The binder covers a two-part surface on a cysteine-rich CPCC domain-containing protein from Bacteroidota. One part is formed by short strands and loops bearing aromatic and polar side chains, and the other is largely helical and runs out to the C-terminus.

Target sequence: MNQELKQLHKRRDFFNRNLPKLEGADRRNDIKNLGNTCPSCGYPTLDERNAWDICSICFWEDDGQDDQDADKVYGGPNSDYSLTAHRLEWKENLEELKKESSVISEQFRRLDELIERDQESDIYEIMNLVEKVSEWFDGERKNALQHGV

Starting minibinder, 74 residues: FPPKDIDIMGVKVTLTYKREDENGVTLIFLAKNLRDARKLAYVLKKLAGYPTVEIEEVTMPDGEIRFKVTAKKQ

Here is the predicted structure of the unmutated complex.
């Protein structure tokens, strides 16, 4: 298992173990709805698996593929992309974005650091960072559309 | 309308038609596949705030395949 897959699995495992522990009346619906990790980038961006939800971070459109069939091309919402192909495309795009923005690079570095520590009490800081990253991508995508259209 | 290349964080399309009015916007564009066209529709709906966004594949009179996105304000 290569290092990137190990990091992806560690990221997903952290969220899968700790997001269900967010309980109480003050729990936000959007945090609750983001309890499913994206199989491409590992962040909890999907309301429901296998529902064609689009990951706000890496733009995977979730057809339910995961590690067991990651190399298959189903021809659905991802057209000729397998999950494996999308993971590679995302890696390359993210590496380029980190060169362009020290802010996004530091946010992903901090996320990786906190997730590696594997402390349940860090879940709120981690989710705040996930929201900031998601909002950054939303903003950049909206800006690109508005200036193009 | 001159063709315009748009890059939405790695999703590349070429806009070839735009009509905007009080009811919404219609775009026709070239994209690599439906995957990328659906991502453009997502940005319109989720981020630009159009409550109704529909996408369809259209065949142009010359036989070329393009994607049409209709985004409505209502």
């Amino acid at each position: 298992m290569n290092q990137e897959l190990k990091q992806l699995h560690k990221r997903r495992d952290f969220f899968n173990r700790n997001l269900p522990k967010l309980e109480g009346a003050d729990r936000r619906n959007d945090i609750k709805n983001l309890g499913n990790t994206c199989p491409s980038c590992g962040y909890p961006t999907l309301d429901e698996r296998n529902a064609w939800d689009i990951c706000s971070i890496c733009f995977w459109e979730d057809d339910g593929q995961d590690d067991q069939d990651a190399d298959k091309v189903y021809g659905g919402p991802n057209s000729d992309y397998s999950l494996t192909a999308h993971r590679l495309e995302w890696k390359e795009n993210l590496e380029e974005l980190k060169k362009e923005s020290s802010v996004i690079s530091e946010q992903f570095r901090r996320l990786d650091e906190l997730i590696e520590r594997d402390q349940e009490s860090d879940i709120y800081e981690i989710m705040n960072l996930v929201e900031k990253v998601s909002e950054w991508f939303d903003g950049e995508r909206k800006n690109a559309l508005q200036h193009g259209v | 309308f001159p063709p315009k290349d748009i890059d939405i964080m790695g999703v590349k399309v070429t806009l070839t038609y735009k009509r905007e009015d009080e009811n919404g916007v219609t775009l026709i564009f070239l994209a690599k596949n439906l995957r990328d066209a659906r991502k453009l529709a997502y940005v319109l709906k989720k981020l630009a705030g159009y409550p109704t966004v529909e996408i369809e594949e259209v065949t142009m009179p010359d036989g070329e395949i393009r994607f049409k996105v209709t985004a409505k304000k209502q």

The binder's first helix reaches across both parts, from target Trp52, Phe59 and Tyr81 to Arg141 and Leu145, while its first strand follows the target's final helix. Every structure and outcome here comes from computational prediction, and none has been measured. Each mutation is made in the binder and compared with the working design, meaning the best one so far.

## Design 1: Tyr42Phe

Predicted binding after Tyr42Phe remains comparable. Either ring rests against target Ile54 and Phe59 from the binder's helix, so the tyrosine hydroxyl seems dispensable. The working design keeps Tyr42.

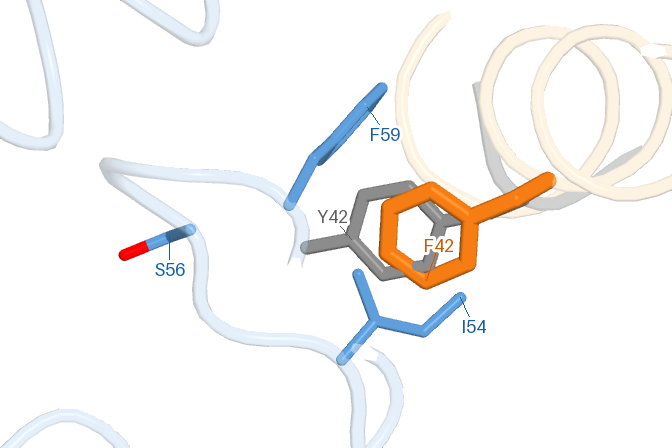
Tyr42Phe beside target Ile54, Ser56 and Phe59, with the old side chain in gray, the new one in orange and target residues in blue. These views use one predicted model apiece and draw its polar contacts as dashes; the text follows the consensus of the predictions, so the two can differ.

## Design 2: Leu47Arg

Leu47Arg is predicted to weaken binding greatly. Leucine, late in the helix, lies against target Asp138 and Lys142. Arginine yields no reliable model of the complex, so a poor fit for its long, charged side chain is only a guess. Leu47 stays.

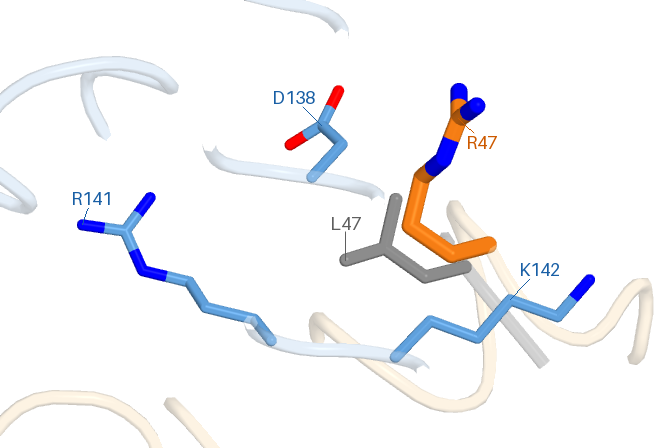
Leu47Arg with target Asp138, Arg141 and Lys142.

## Design 3: Val43Leu

Val43Leu gives a better predicted binder. Valine in this helix position touches target Arg141 and Leu145, whereas leucine keeps Arg141 and trades Leu145 for Phe59. Binder Leu47 now meets Arg141 too. The longer side chain may bridge the two parts of the surface better in this setting, and Leu43 enters the working design.

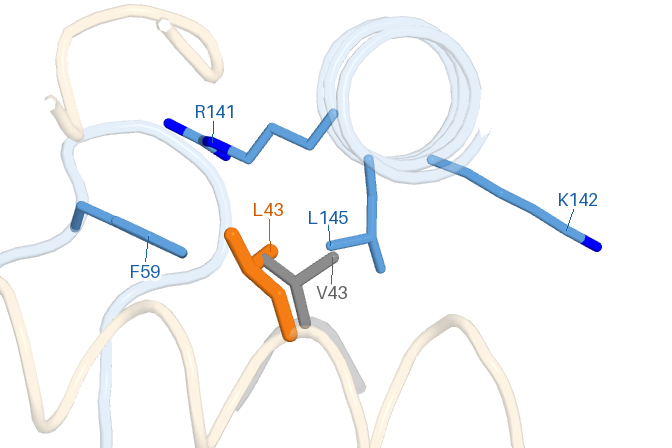
Val43Leu among target Phe59, Arg141, Lys142 and Leu145.

## Design 4: Arg35Leu

The Arg35Leu variant is expected to lose a great deal of affinity. Near the start of the helix, arginine lies along target Asn78 and Tyr81, forms a salt bridge with Glu89 and hydrogen-bonds through its backbone to Ser79. Leucine retains only Asn78 and picks up Glu61 and Pro77, apparently a poor exchange for that polar network. Arg35 is kept.

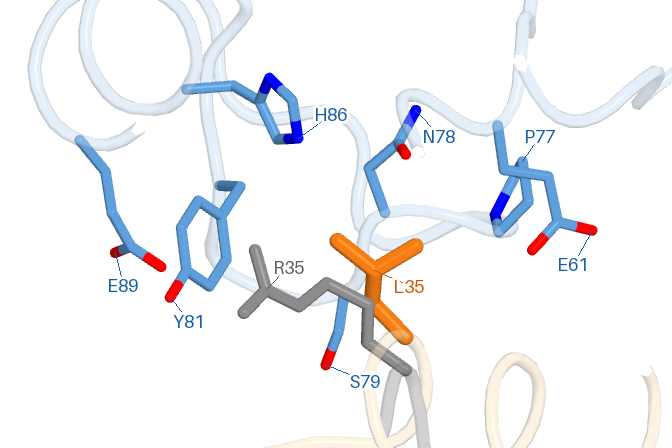
Arg35Leu near target Glu61, Pro77, Asn78, Ser79, Tyr81 and Glu89.

## Design 5: Arg35Gln

Arg35Gln comes out as affinity-reducing in the prediction. Glutamine touches and hydrogen-bonds to target Asn78, but the links to Ser79, Tyr81 and Glu89 disappear. Polarity alone does not seem to replace arginine's reach and charge, and the mutation is dropped.

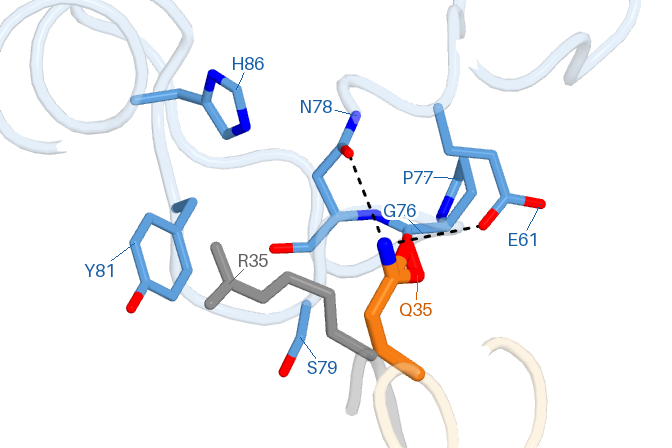
Arg35Gln near target Asn78, Ser79 and Tyr81.

## Design 6: Ile8Val

With Ile8Val, the modelled grip on the target loosens. Isoleucine on the first strand nestles against target Arg141, Ala144 and Leu145. Valine, one carbon smaller, no longer reaches Leu145, which suggests that this hydrophobic spot needs filling. Ile8 remains.

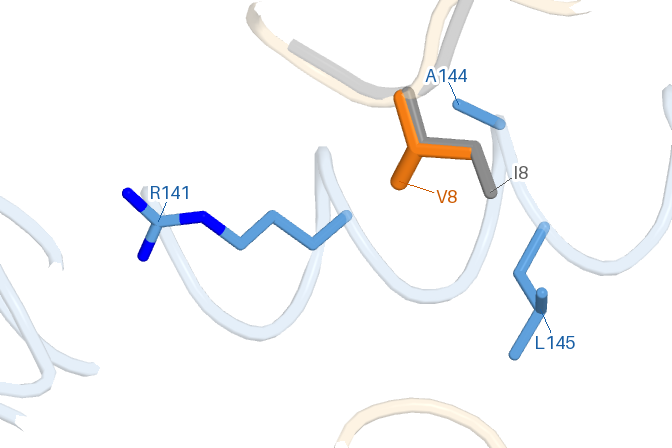
Ile8Val against target Arg141, Ala144 and Leu145.

## Design 7: Lys4His

Computed binding is about the same after Lys4His. Lysine, on the first strand, hydrogen-bonds to the backbone of target His147 and Gly148 and leans on Gly148. Histidine keeps just the Gly148 bond, while binder Lys18 gains contact with target Val149. The His147 bond appears expendable, but the working design is unchanged.

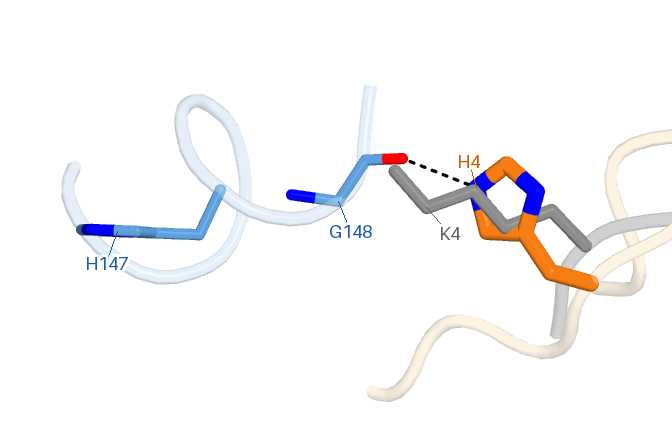
Lys4His beside target His147 and Gly148.

## Design 8: Thr26Ile

Thr26Ile strengthens predicted binding by a large margin. Neither residue at this third-strand position makes lasting contact with the target. Elsewhere, binder Phe29 reaches target Val149, and binder Arg38 gains contact with Pro77 and a hydrogen bond to the Trp52 backbone. Binder Met9 leaves target Trp136, and hydrogen bonds to target His147 and Val149 are lost.

Isoleucine suits β-strands and may settle the binder's fold, though the contacts do not establish a cause. The working design now carries Ile26 and Leu43.

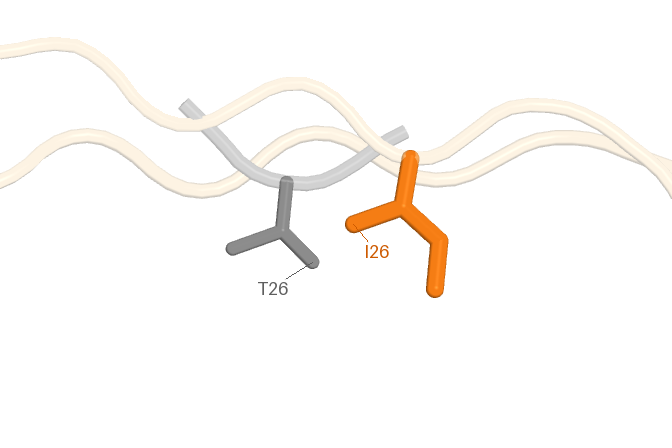
Thr26Ile, with the old binder laid onto the new pose and no target residue close enough to draw.

## Design 9: Leu34Phe

Leu34Phe makes for a much worse predicted binder. At the start of the helix, leucine hydrogen-bonds through its backbone to target Ser79, which phenylalanine only grazes. Binder Arg38 also loses its bond to target Trp52. The bulky ring may unseat this end of the helix, so Leu34 stays.

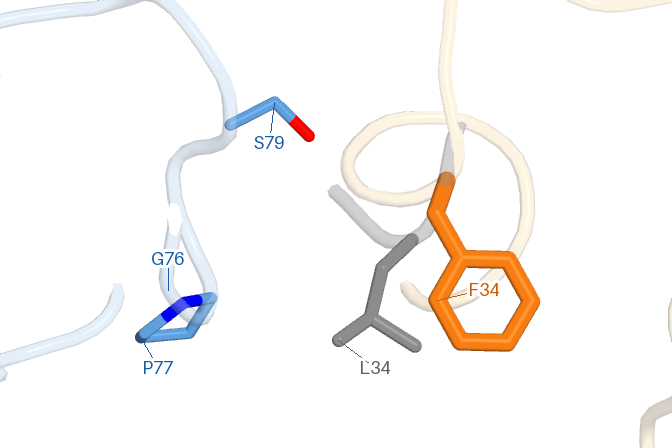
Leu34Phe near target Gly76, Pro77 and Ser79.

## Design 10: Arg38Asn

The Arg38Asn variant is predicted to lose affinity heavily. Arginine extends from the helix to touch target Trp52 and Pro77, hydrogen-bond to the Trp52 backbone and form a salt bridge with Glu61. Asparagine holds on to none of them, presumably because it is short and uncharged. Arg38 is retained.

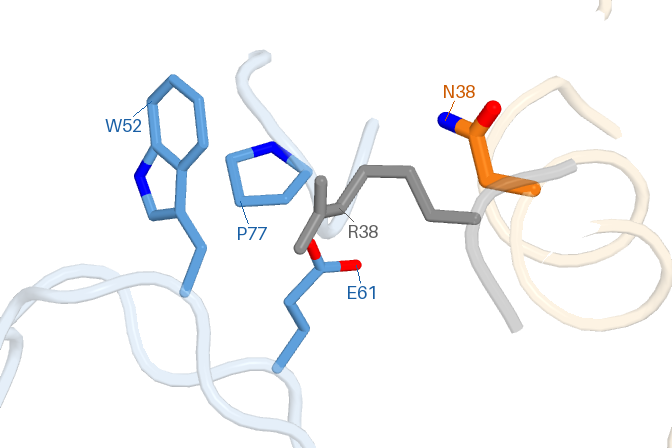
Arg38Asn with target Trp52, Glu61 and Pro77.

## Design 11: Asn33Ser

The prediction rates Asn33Ser as affinity-neutral. In the loop before the helix, both residues merely brush target Ser79, so the swap probably has little to disturb. The working design keeps Asn33.

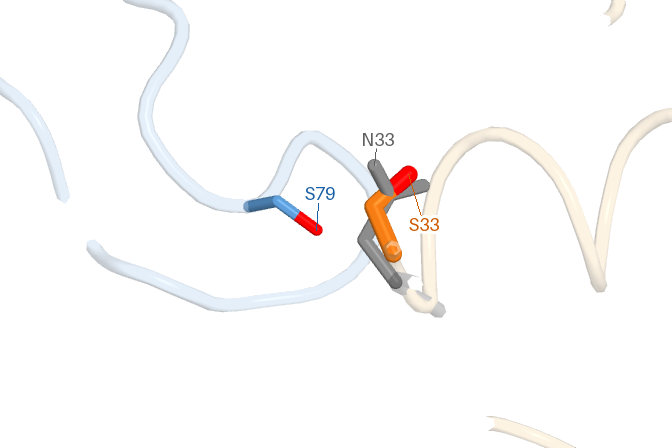
Asn33Ser beside target Ser79.

## Design 12: Pro51Glu

The computed grip of the Pro51Glu variant loosens sharply. This loop position has no persistent target contact with either residue, yet binder Arg38 loses its Trp52 bond and Pro77 contact, and binder Phe29 leaves target Val149. Proline's rigidity may help shape the binder, but the contacts offer no direct explanation. Pro51 stays.

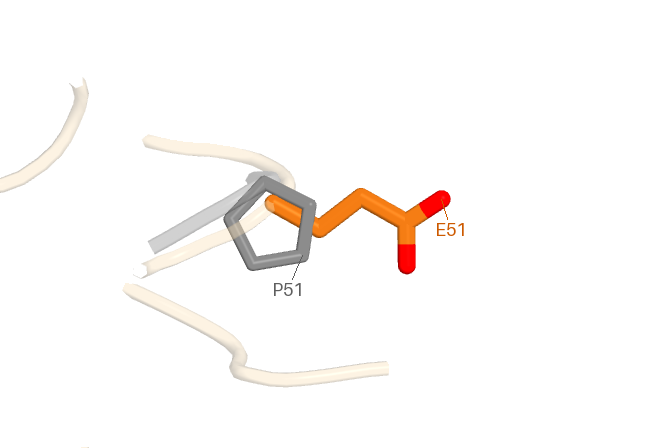
Pro51Glu, with no target residue close enough to draw.

## Design 13: Lys39Tyr

Predicted binding deteriorates after Lys39Tyr. In mid-helix, lysine lies against target Phe59 and Glu61. Tyrosine keeps Phe59 but turns from Glu61 to hydrogen-bond with Arg141, and binder Val11 loses touch with Phe59. Crowding by the ring, or the missing positive charge near Glu61, could outweigh the new bond. Lys39 is kept.

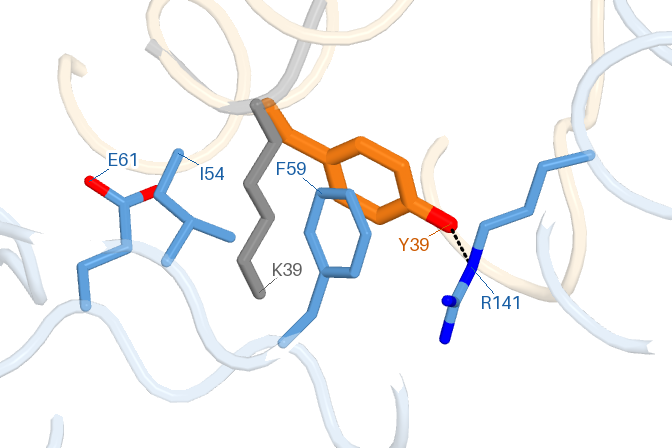
Lys39Tyr among target Ile54, Phe59, Glu61 and Arg141.

## Design 14: Ile8Glu

Ile8Glu weakens modelled binding severely. Glutamate keeps none of isoleucine's contacts with target Arg141, Ala144 and Leu145, and the binder shifts, bringing its N-terminus against target Asn93, Leu97 and Glu140. Despite the nearby arginine, this spot seems to need hydrophobic bulk, as valine also suggests. Ile8 remains.

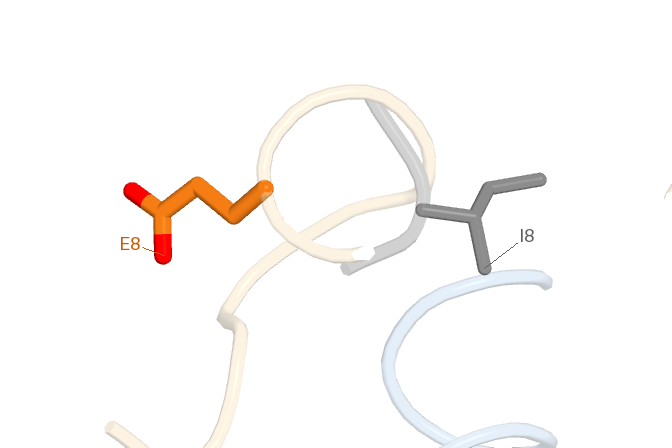
Ile8Glu, with the old binder laid onto the new pose and no target residue close enough to draw.

## Design 15: Met9Leu

Met9Leu yields a far worse binder in the prediction. From the loop after the first strand, methionine contacts target Leu97, Phe137, Glu140 and Arg141. Leucine misses Leu97, and binder Arg38 again loses its Trp52 bond and Pro77 contact. A long, flexible chain probably fits this recess better than a branched one, and Met9 stays.

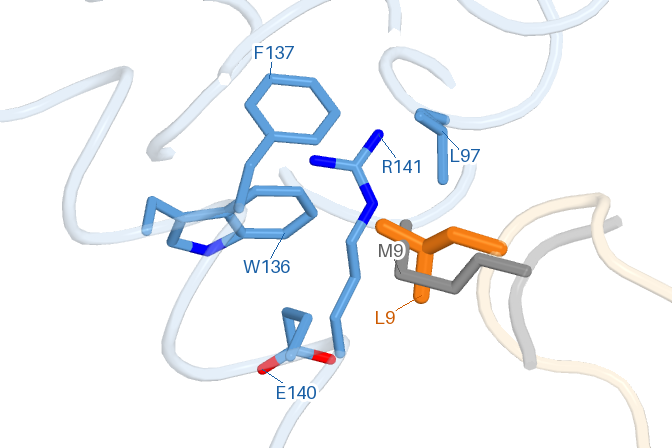
Met9Leu among target Leu97, Trp136, Phe137, Glu140 and Arg141.

## Design 16: Leu43Val

The Leu43Val variant is expected to gain affinity. Valine now keeps leucine's contacts with target Phe59 and Arg141 and adds Leu145. Binder Phe29 also reaches Leu145, and binder Ile6 and Lys18 meet target Val149, although binder Leu47 leaves target Lys142.

This reverses design 3, but with Ile26 present, so the preferred size at position 43 appears to depend on the rest of the binder. The working design returns to Val43 and keeps Ile26.

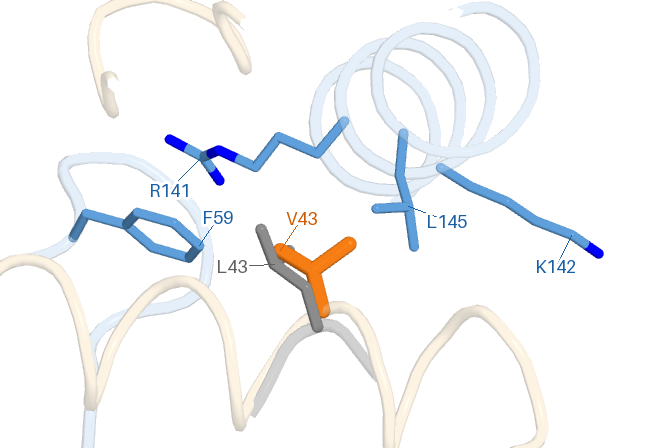
Leu43Val among target Phe59, Arg141, Lys142 and Leu145.

## Design 17: Arg35Ser

Arg35Ser is computed to be strongly affinity-reducing. Serine touches target Asn78 and hydrogen-bonds to the Pro77 backbone, but gives up Ser79, Tyr81 and Glu89. Leucine and glutamine lose the same partners, which points to that network as the reason arginine does better. Arg35 is retained.

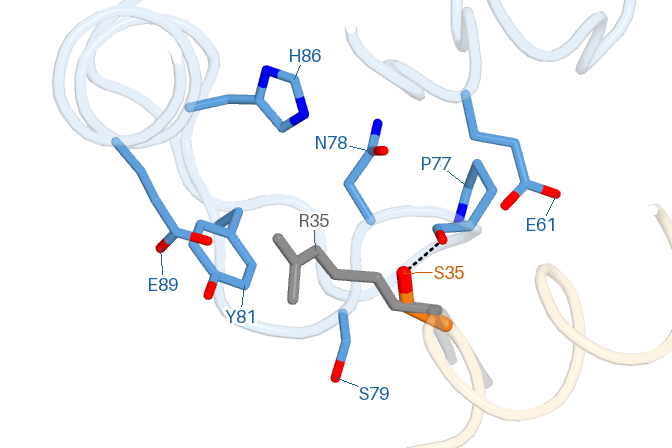
Arg35Ser near target Pro77, Asn78, Ser79, Tyr81 and Glu89.

## Design 18: Asp7Glu

The predicted grip neither tightens nor loosens appreciably with Asp7Glu. Both acids sit on the first strand and only skim target Ala144, so the extra length seems to matter little. The working design keeps Asp7.

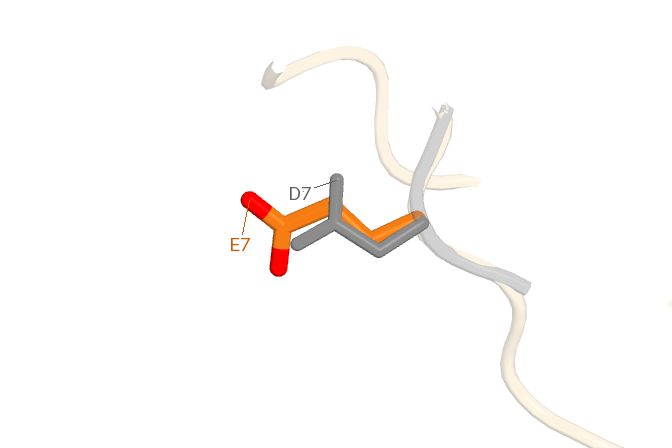
Asp7Glu, with no target residue close enough to draw.

## Design 19: Leu47Tyr

Modelled binding deteriorates greatly after Leu47Tyr. Leucine here touches just target Asp138, while tyrosine adds a hydrogen bond to it and contacts with Arg141 and Lys142. However, binder Leu15 and Lys18 lose target Val149, and binder Phe29 loses target Leu145. Like arginine, tyrosine may be too large or polar to sit here without disturbing the fit. Leu47 stays.

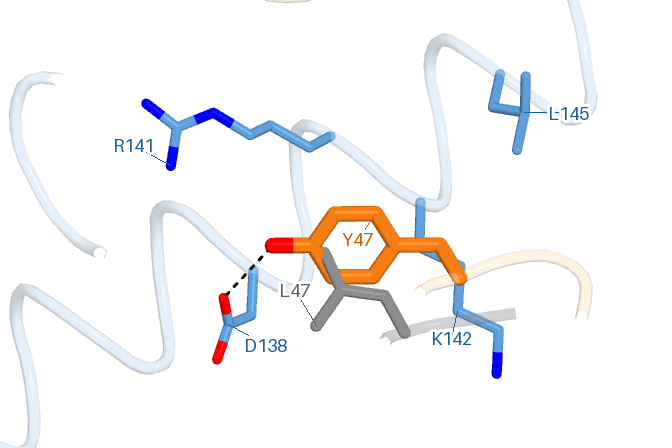
Leu47Tyr beside target Asp138, Arg141, Lys142 and Leu145.

## What this target wants from a binder

The best overall is design 16, which differs from the start only by Thr26Ile. It has a confidently modelled interface and is predicted to bind far better than the starting binder.

Final sequence: FPPKDIDIMGVKVTLTYKREDENGVILIFLAKNLRDARKLAYVLKKLAGYPTVEIEEVTMPDGEIRFKVTAKKQ

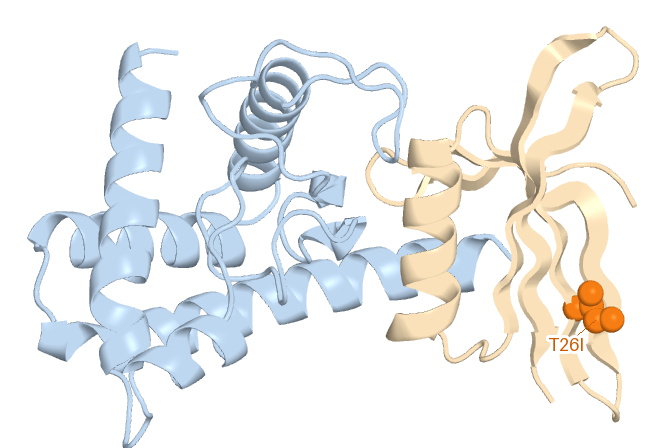
The whole final complex, with the target in pale blue, the binder in pale orange and the side chain that differs from the start as orange spheres.

On the strand-and-loop surface, the predictions favor long, positively charged side chains: binder Arg35 for target Tyr81 and Glu89, and binder Arg38 for target Trp52 and Glu61. Nearby, they prefer leucine to phenylalanine at binder position 34 and lysine to tyrosine at 39, while either tyrosine or phenylalanine serves at 42.

On the helical surface, they favor closely fitted hydrophobic residues: binder Ile8 against target Ala144 and Leu145, binder Met9 reaching target Leu97 and Phe137, and binder Leu47 beside target Asp138. Position 43 prefers valine to leucine once Ile26 is present. Away from the interface, Ile26 and Pro51 are favored, possibly for the binder's own shape, and positions 4, 7 and 33 tolerate the swaps tried.

The predictions argue against shortening or neutralizing the interface arginines, shrinking or charging position 8, branching position 9, and putting large polar side chains at 47. Nor do they reward a new hydrogen bond for its own sake, since tyrosine adds one at both 39 and 47 and still lowers expected binding.